Researcher: The target is a bacterial hydrolase with the metallo-beta-lactamase fold, and the binder is a nanobody.

Target sequence: MLIECLPTGMFDSNCYIVYNNNEGIIIDAGVSTEEVMKVLDEKKIKIKYIVLTHVHIDHICHVDELREKTGAEVLVHENDSKKLLDPGLNGSGLYGQRMSFKAADRVLKDGDEISAGGINFEIIHTPGHSSGCICIKAENRLFTGDTLFKMARGRTDLGDGDEEEILFSIRNKLMTLDEKTIVYPGHGPATTIGAEKAYH

Starting nanobody: QVQLQESGGGLVQPGGSLRLSCAASGSISSNYIRGWYRQAPGKQREPVAISSYRGNTVYAEPVKGRFTISRDNAQNKVYLQMNSLKPEDTAVYYCWLGSYTSPPESWGQGTQVTVSS

Predicted starting complex, target first:
Amino acid sequence: MLIECLPTGMFDSNCYIVYNNNEGIIIDAGVSTEEVMKVLDEKKIKIKYIVLTHVHIDHICHVDELREKTGAEVLVHENDSKKLLDPGLNGSGLYGQRMSFKAADRVLKDGDEISAGGINFEIIHTPGHSSGCICIKAENRLFTGDTLFKMARGRTDLGDGDEEEILFSIRNKLMTLDEKTIVYPGHGPATTIGAEKAYH
Amino acid sequence: QVQLQESGGGLVQPGGSLRLSCAASGSISSNYIRGWYRQAPGKQREPVAISSYRGNTVYAEPVKGRFTISRDNAQNKVYLQMNSLKPEDTAVYYCWLGSYTSPPESWGQGTQVTVSS
């Protein structure tokens, strides 16, 4: 399994390209479509899915163009799915942008599995930063969006965020994972579950 | 706590220019985004321009092409160059730090910008 991190998204959000055998997924769509397509073309990667960790503008702002250019299906948790169409709910209105995006091709639920390039991806519903936040687990790698960061957690004061929910998600769903699990957050540098366990 | 101090506001004629500056008094980590909000009399506070730590920018539609945000990460400063000013740009301008973590925000005290003949 190979991972490309593009840390150049809106508000310095991370876009991950996760692939094997020239087929993979994209996790979040905050990085320009031009930069993403350059990596896909250079490395000969076909994208099966674009998986959104949650529906906030800095993680979705290029999703429609990226879907069109790759032909990939857009996947999002059912609790965030309607937010794509609503600038007030997707956070674009908070920054004077007022953007609406096409509906997801499929909705996800806790425990769902998807595959690309022979890689199995498990969906973990981790509400708190938003009601529809997910983490994506593949092998010993965990993509946490804005639920868990290196030595921090997501803010809970926007939209349908909830502090008790994010704490439950982190403590009961993430901190119980193998300590050597590598964490790839929606912003900032990678960490491990073991390192975060001592902090959280 | 990070303290924010704005400067550079004032009275200017339509079509004129101003440059706002904001200085932060504390340590600012790379997870903060920063920018400017404004509030006109009788209106809600609204975003104007936002810059990430890496320099990725977002502008509100009414100011695109007229305003330019920039930052100096080493000095913990952010700037707003306002050109082609219009009477509707009259407002108190607030420096702002935002984060995707907690604590989520810090606000300056505001600086008055008045555009009139």
């Amino acid at each position: 399994m190979l991972i490309e991190c593009l840390p150049t998204g809106m508000f310095d959000s991370n876009c991950y390209i996760v692939y094997n055998n020239n087929e993979g997924i994209i996790i979040d769509a905050g990085v320009s479509t031009e930069e993403v397509m350059k990596v896909l073309d250079e490395k000969k990667i076909k994208i099966k899915y674009i998986v959104l960790t949650h529906v906030h503008i800095d993680h979705i702002c290029h999703v429609d163009e990226l879907r069109e250019k790759t032909g990939a299906e857009v996947l999002v948790h059912e609790n965030d799915s309607k937010k794509l169409l609503d600038p007030g709910l997707n956070g674009s209105g908070l920054y004077g942008q007022r953007m609406s995006f096409k509906a997801a091709d499929r909705v996800l639920k806790d425990g769902d599995e998807i595959s690309a390039g022979g890689i199995n991806f498990e969906i973990i519903h981790t509400p708190g930063h938003s009601s529809g936040c997910i983490c994506i687990k593949a092998e010993n790698r965990l993509f946490t969006g804005d639920t868990l960061f290196k030595m921090a957690r997501g803010r809970t004061d926007l939209g349908d965020g909830d502090e008790e929910e994010i704490l439950f998600s982190i403590r009961n769903k993430l901190m119980t994972l193998d300590e050597k699990t590598i964490v790839y957050p929606g912003h900032g540098p990678a960490t491990t579950i073991g390192a975060e366990k001592a902090y959280h | 706590q990070v303290q924010l101090q704005e400067s550079g506001g004032g009275l200017v004629q339509p079509g004129g220019s101003l440059r706002l500056s904001c200085a932060a008094s504390g340590s600012i980590s790379s997870n903060y985004i920063r920018g400017w909000y404004r509030q006109a009399p009788g209106k809600q506070r609204e975003p104007v321009a936002i810059s990430s730590y890496r320099g990725n920018t977002v502008y509100a539609e009414p100011v695109k092409g007229r305003f330019t945000i920039s930052r100096d990460n080493a000095q913990n400063k952010v700037y707003l160059q306002m050109n082609s000013l219009k009477p509707e740009d009259t407002a108190v301008y607030y420096c702002w730090l935002g984060s995707y973590t907690s604590p989520p925000e810090s606000w300056g005290q505001g600086t008055q910008v008045t555009v009139s003949s």

Where is the site?

Modeller: Mostly on loops. Numbering each chain sequentially, without an antibody scheme, the binder's CDR2 meets target Phe11, Asp12 and Tyr95, while CDR3 meets target Phe149, Arg155, Asp157 and His187. All structures and binding changes here are model predictions, not observations.

Researcher: Take the binder mutations p.Val58Ala+p.Tyr100Leu. Val58 rests against target Met10, Phe11 and Gln97. Tyr100 lies against Phe149 and His187, with a backbone hydrogen bond to Arg155.

Modeller: The predicted loss is large, and no reliable binding pose emerges. Both side chains shrink, probably weakening two separate patches, but their effects cannot be separated.

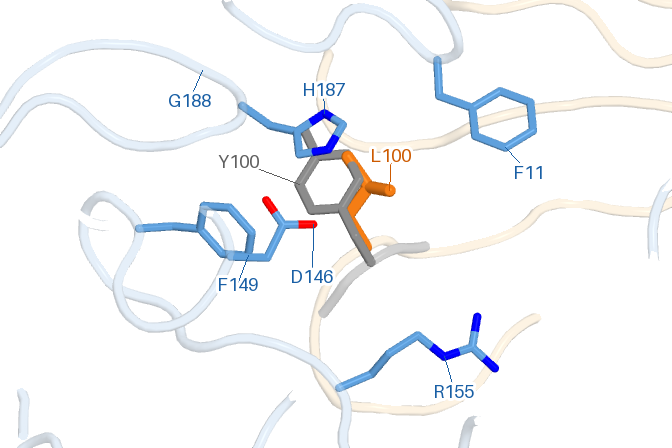
Binder p.Tyr100Leu near target Phe149, Arg155 and His187, with the old side chain gray, the new one orange and target residues blue. Each close-up shows one of several predicted models, with close polar atoms joined by dashes; the discussion ignores those that don't recur across predictions.

Researcher: What about p.Thr101Arg+p.Glu105Asp? Thr101 touches target Phe149 and Ala152. Glu105 forms a salt bridge with Arg155 but sits near the negative Asp157.

Modeller: This candidate is expected to enhance affinity and becomes the working design. Arg101 keeps both contacts, Asp105 keeps the bridge, and binder Pro103 now settles against Arg155 and Asp157. The shorter acid may escape repulsion from Asp157, though either mutation could be responsible.

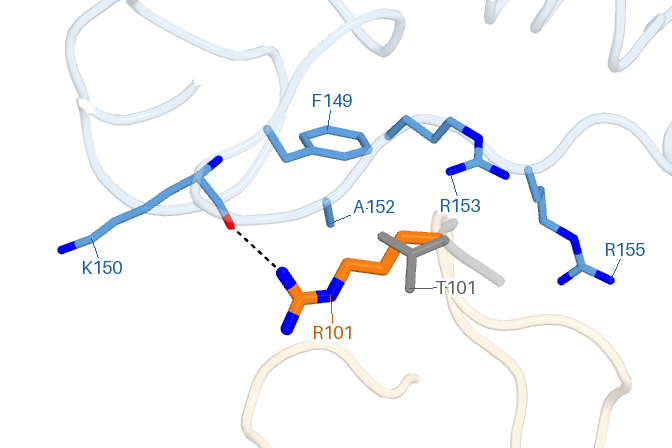
Binder p.Thr101Arg near target Phe149, Ala152 and Arg155.

Researcher: And p.Ile50Thr? In the working design, Ile50 leans on target Phe11 and Tyr95.

Modeller: It is predicted to be tolerated, with no clear gain, so Ile50 stays. Threonine only grazes the rings, and binder Tyr59 loses its backbone bond to target Gln97. New binder contacts with target Leu94 and Gly96 may compensate.

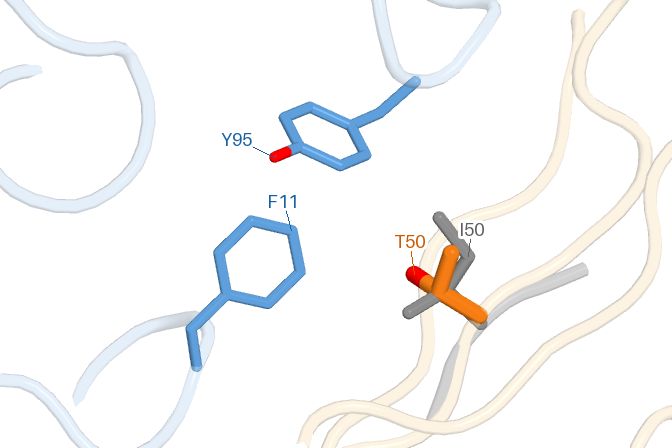
Binder p.Ile50Thr near target Phe11 and Tyr95.

Researcher: How does p.Arg101Ala+p.Asp105Leu fare? Arg101 touches target Phe149 and Ala152, and Asp105 pairs with Arg155.

Modeller: It is expected to reduce affinity sharply. Ala101 reaches only Phe149, and Leu105 makes no lasting contact. Binder Ser99 and Tyr100 lose their backbone bonds to Arg155, as does Tyr59 to Gln97. The salt bridge may help position Arg155 for CDR3, although shortening Arg101 could also matter.

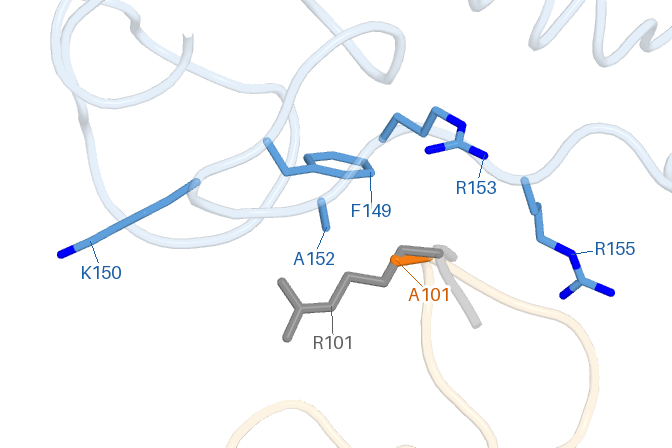
Binder p.Arg101Ala near target Phe149, Ala152 and Arg155.

Researcher: Consider p.Ser52Asn+p.Arg54His+p.Ser99Arg. Ser52 touches target Phe11 and hydrogen-bonds to Asp12. Arg54 bonds to Pro7 and Asp12, and Ser99's backbone bonds to Arg155.

Modeller: These are predicted to be severely damaging, leaving the binder's placement uncertain. The CDR2 mutations may disturb the bonds around Asp12, while Arg99 could put positive charge beside Arg155.

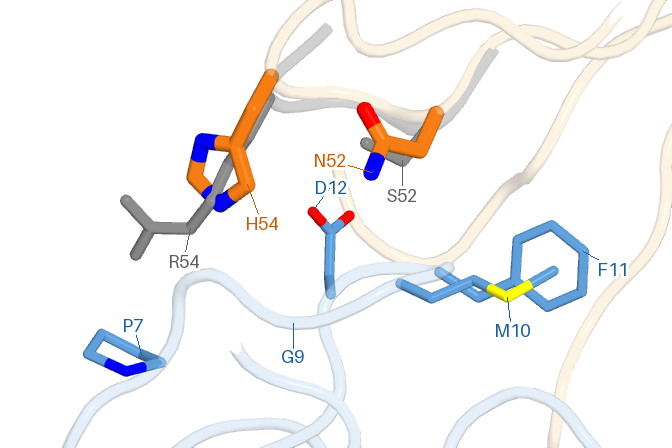
Binder p.Ser52Asn+p.Arg54His near target Pro7, Phe11 and Asp12.

Researcher: What of p.Asn56Leu+p.Pro103Ile+p.Asp105Trp? Asn56 hydrogen-bonds to target Asp12 and the Gly9 backbone. Pro103 touches Arg155 and Asp157, and Asp105 holds the salt bridge.

Modeller: A large predicted loss, without a trustworthy pose. Leucine's side chain cannot hydrogen-bond and tryptophan has no charge, so polar anchors at both ends of the site presumably disappear.

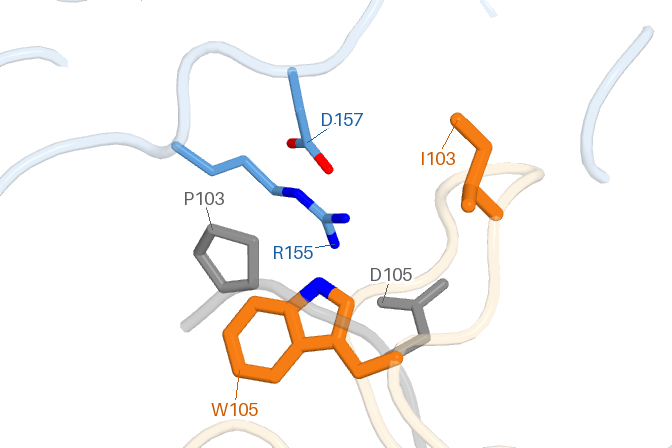
Binder p.Pro103Ile+p.Asp105Trp near target Arg155 and Asp157, overlaid on the earlier design's pose.

Researcher: And p.Gly98Ala? Gly98, in CDR3, has no persistent contact with the target.

Modeller: It is predicted to be advantageous and joins the working design. Ala98 merely brushes target Arg155, and binder Ile50 loses contact with Phe11, so the contacts explain little. Alanine restricts the backbone more than glycine and may steady the loop.

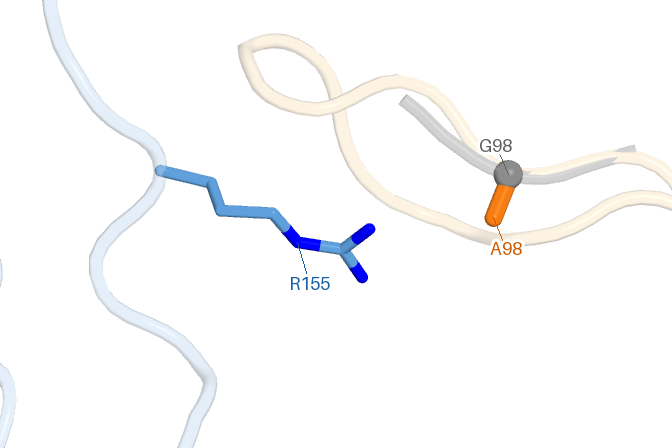
Binder p.Gly98Ala near target Arg155.

Researcher: What does p.Ile50Leu do? Ile50 now rests on target Tyr95 alone.

Modeller: It is expected to reduce affinity, so isoleucine stays. Leu50 touches both Phe11 and Tyr95, so an added contact need not help. Isoleucine and the tolerated threonine both branch at the beta carbon, a shape that may suit this position better.

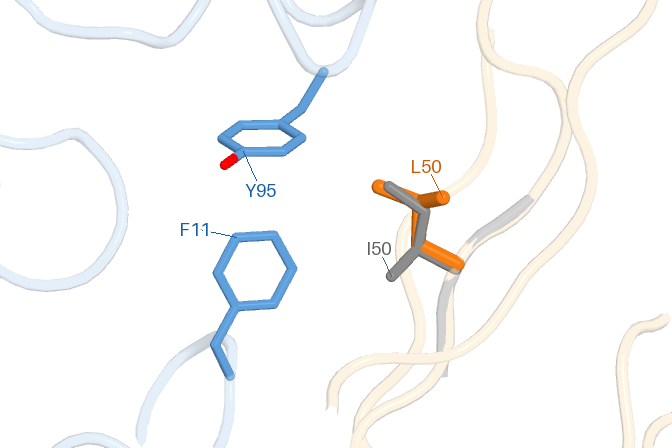
Binder p.Ile50Leu near target Phe11 and Tyr95.

Researcher: How about p.Tyr53Arg+p.Tyr100Trp? Tyr53's backbone bonds to target Asp12, and Tyr100 lies against Phe149 and His187.

Modeller: The pair is predicted to be very damaging, and no dependable pose is found. Arginine might unsettle CDR2, or the larger ring might crowd its neighbours. This candidate alone cannot tell us which.

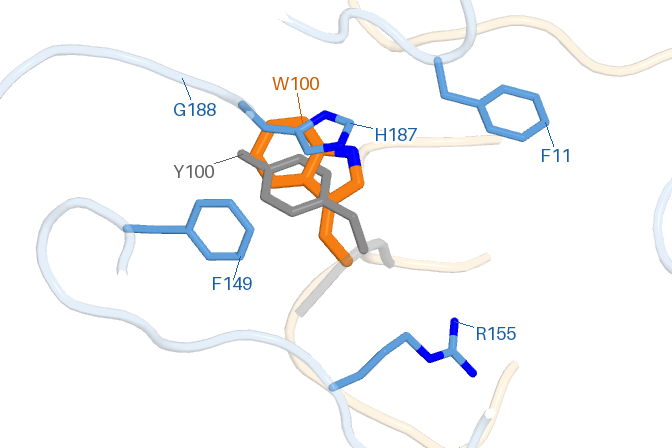
Binder p.Tyr100Trp near target Phe149, Arg155 and His187.

Researcher: Take p.Ser52Lys+p.Pro103Ala. Ser52 nestles against target Phe11 and Asp12, bonding to the latter, while Pro103 touches Arg155 and Asp157.

Modeller: Predicted affinity falls steeply, and the model cannot place the binder with confidence. Lysine's charge complements Asp12, but it may be too long for serine's space. Removing the proline could also loosen CDR3.

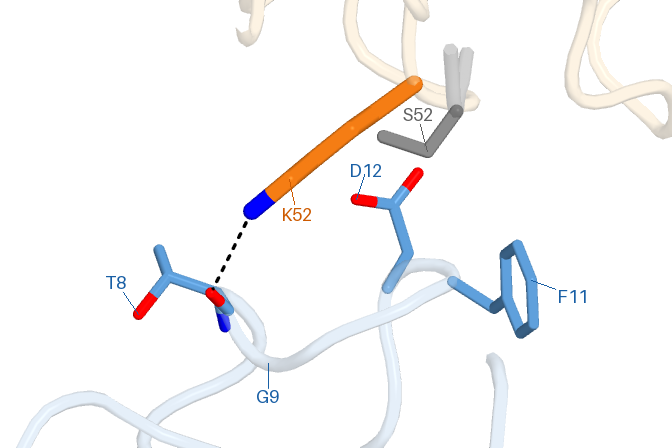
Binder p.Ser52Lys near target Phe11 and Asp12.

Researcher: And p.Arg101Pro+p.Asp105Asn? Arg101 touches target Phe149 and Ala152 and now bonds to the Lys150 backbone. Asp105 still pairs with Arg155.

Modeller: This is a heavy predicted loss, with the pose unresolved. Asparagine keeps aspartate's shape without its charge, which fits a need for the salt bridge, but proline could equally distort the loop.

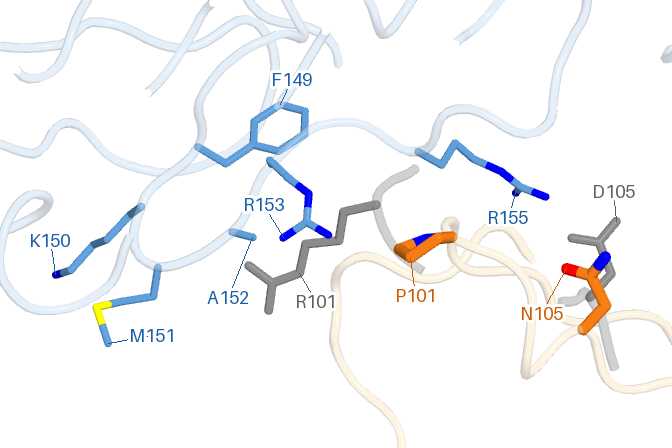
Binder p.Arg101Pro+p.Asp105Asn near target Phe149, Lys150, Ala152 and Arg155, overlaid on the earlier design's pose.

Researcher: What happens with p.Ile50Ser+p.Arg54Ile? Ile50 touches target Tyr95. Arg54 lies along Pro7 and Asp12, bonding to Pro7's backbone and, through its own backbone, to Asp12.

Modeller: They are expected to reduce affinity greatly. Ser50 leaves Tyr95 and only skims Phe11. Ile54 touches Thr8 and keeps the backbone bond to Asp12, but loses Pro7. New contacts with target Leu94 and Gly96 apparently cannot offset the lost packing and positive charge near Asp12.

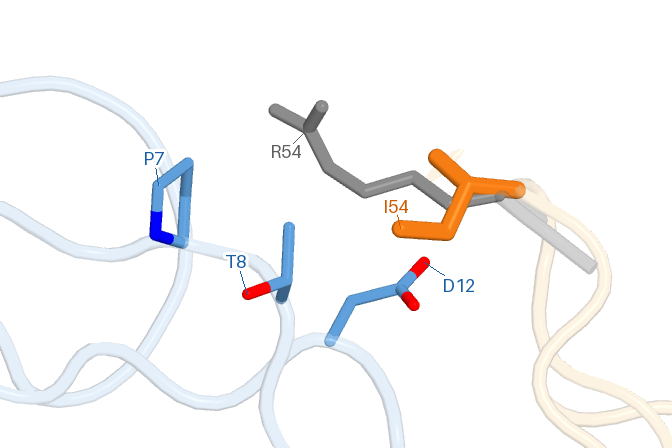
Binder p.Arg54Ile near target Pro7, Thr8 and Asp12.

Researcher: Consider p.Ser52Lys+p.Asn56Gln. Both original residues hydrogen-bond to target Asp12, and Asn56 also bonds to Gly9.

Modeller: The combination is predicted to be highly damaging and yields no convincing pose. Both side chains lengthen, probably overshooting their partners. Every enlargement at position 52 has accompanied a large predicted loss, though always alongside other mutations.

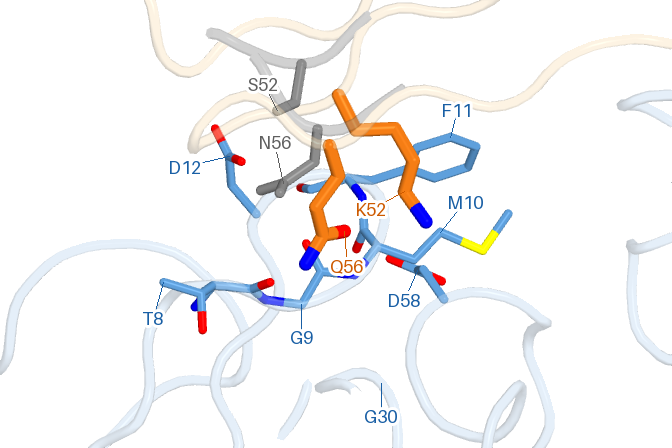
Binder p.Ser52Lys+p.Asn56Gln near target Gly9, Phe11 and Asp12, overlaid on the earlier design's pose.

Researcher: What about p.Asn56Ser+p.Tyr100Trp+p.Ser102Asp? Asn56 bonds to target Gly9 and Asp12, Tyr100 meets Phe149 and His187, and Ser102 has no stable contact.

Modeller: They are predicted to be tolerated, but leave affinity about level and are not adopted. Ser56 loses both bonds, Asp102 finds no partner, and binder Arg101 releases target Lys150. Trp100 keeps the aromatic packing and bonds through its backbone to Arg155, while binder Ile50 regains Phe11. Tryptophan can apparently fit, which shifts suspicion for the earlier loss toward p.Tyr53Arg.

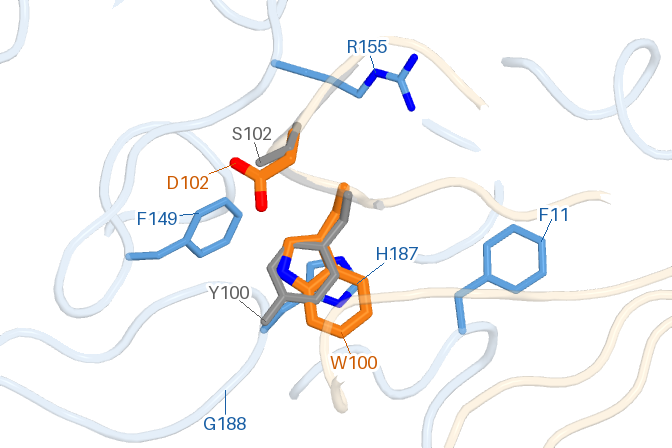
Binder p.Tyr100Trp+p.Ser102Asp near target Phe149, Arg155 and His187.

Researcher: And p.Ile33Leu+p.Pro103Asn+p.Pro104Gly? Ile33, in CDR1, touches target Phe11. Pro103 touches Arg155 and Asp157, while Pro104 now makes no steady contact.

Modeller: This is a predicted gain, and all three enter the working design. Leu33 stays on Phe11. Asn103 hydrogen-bonds to target Thr156 and to the backbones of Thr156 and Asp157. The backbones of binder Gly104 and Ser102 bond to Asp157 and Arg155 respectively, though Arg101 loses its Lys150 bond. Replacing the prolines plausibly frees CDR3 to follow this polar loop, but no single mutation can be credited.

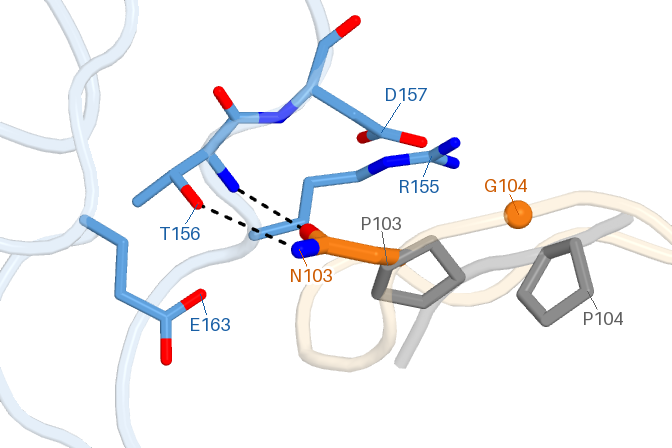
Binder p.Pro103Asn+p.Pro104Gly near target Arg155, Thr156 and Asp157.

Researcher: Which design is best overall?

Modeller: That one, carrying p.Ile33Leu+p.Gly98Ala+p.Thr101Arg+p.Pro103Asn+p.Pro104Gly+p.Glu105Asp. It is predicted to bind far better than the start, with a confidently modelled interface.

Final nanobody: QVQLQESGGGLVQPGGSLRLSCAASGSISSNYLRGWYRQAPGKQREPVAISSYRGNTVYAEPVKGRFTISRDNAQNKVYLQMNSLKPEDTAVYYCWLASYRSNGDSWGQGTQVTVSS

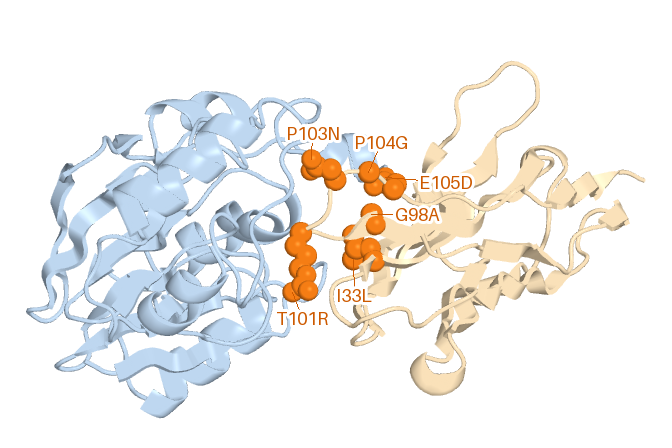
The whole final complex, with the target pale blue, the binder pale orange and side chains that differ from the start as orange spheres.

Researcher: What does this target want from a binder?

Modeller: Around target Asp12, the predictions favor short polar side chains at binder positions 52 and 56, with Tyr53 and Arg54 retained. Target Phe11 and Tyr95 suit hydrophobic partners: leucine at 33, beta-branched isoleucine at 50, and valine nearby at 58. Target Phe149 and His187 suit an aromatic ring at 100, with Arg101 alongside.

For target Arg155 through Asp157, they favor alanine at binder position 98, a hydrogen-bonding Asn103 and Gly104, and aspartate at 105. They argue against lengthening 52 or 56, leucine at 50, and removing the charge at 105. Only the preferences at 50 and 98 rest on single mutations, so the others are inferred from combinations.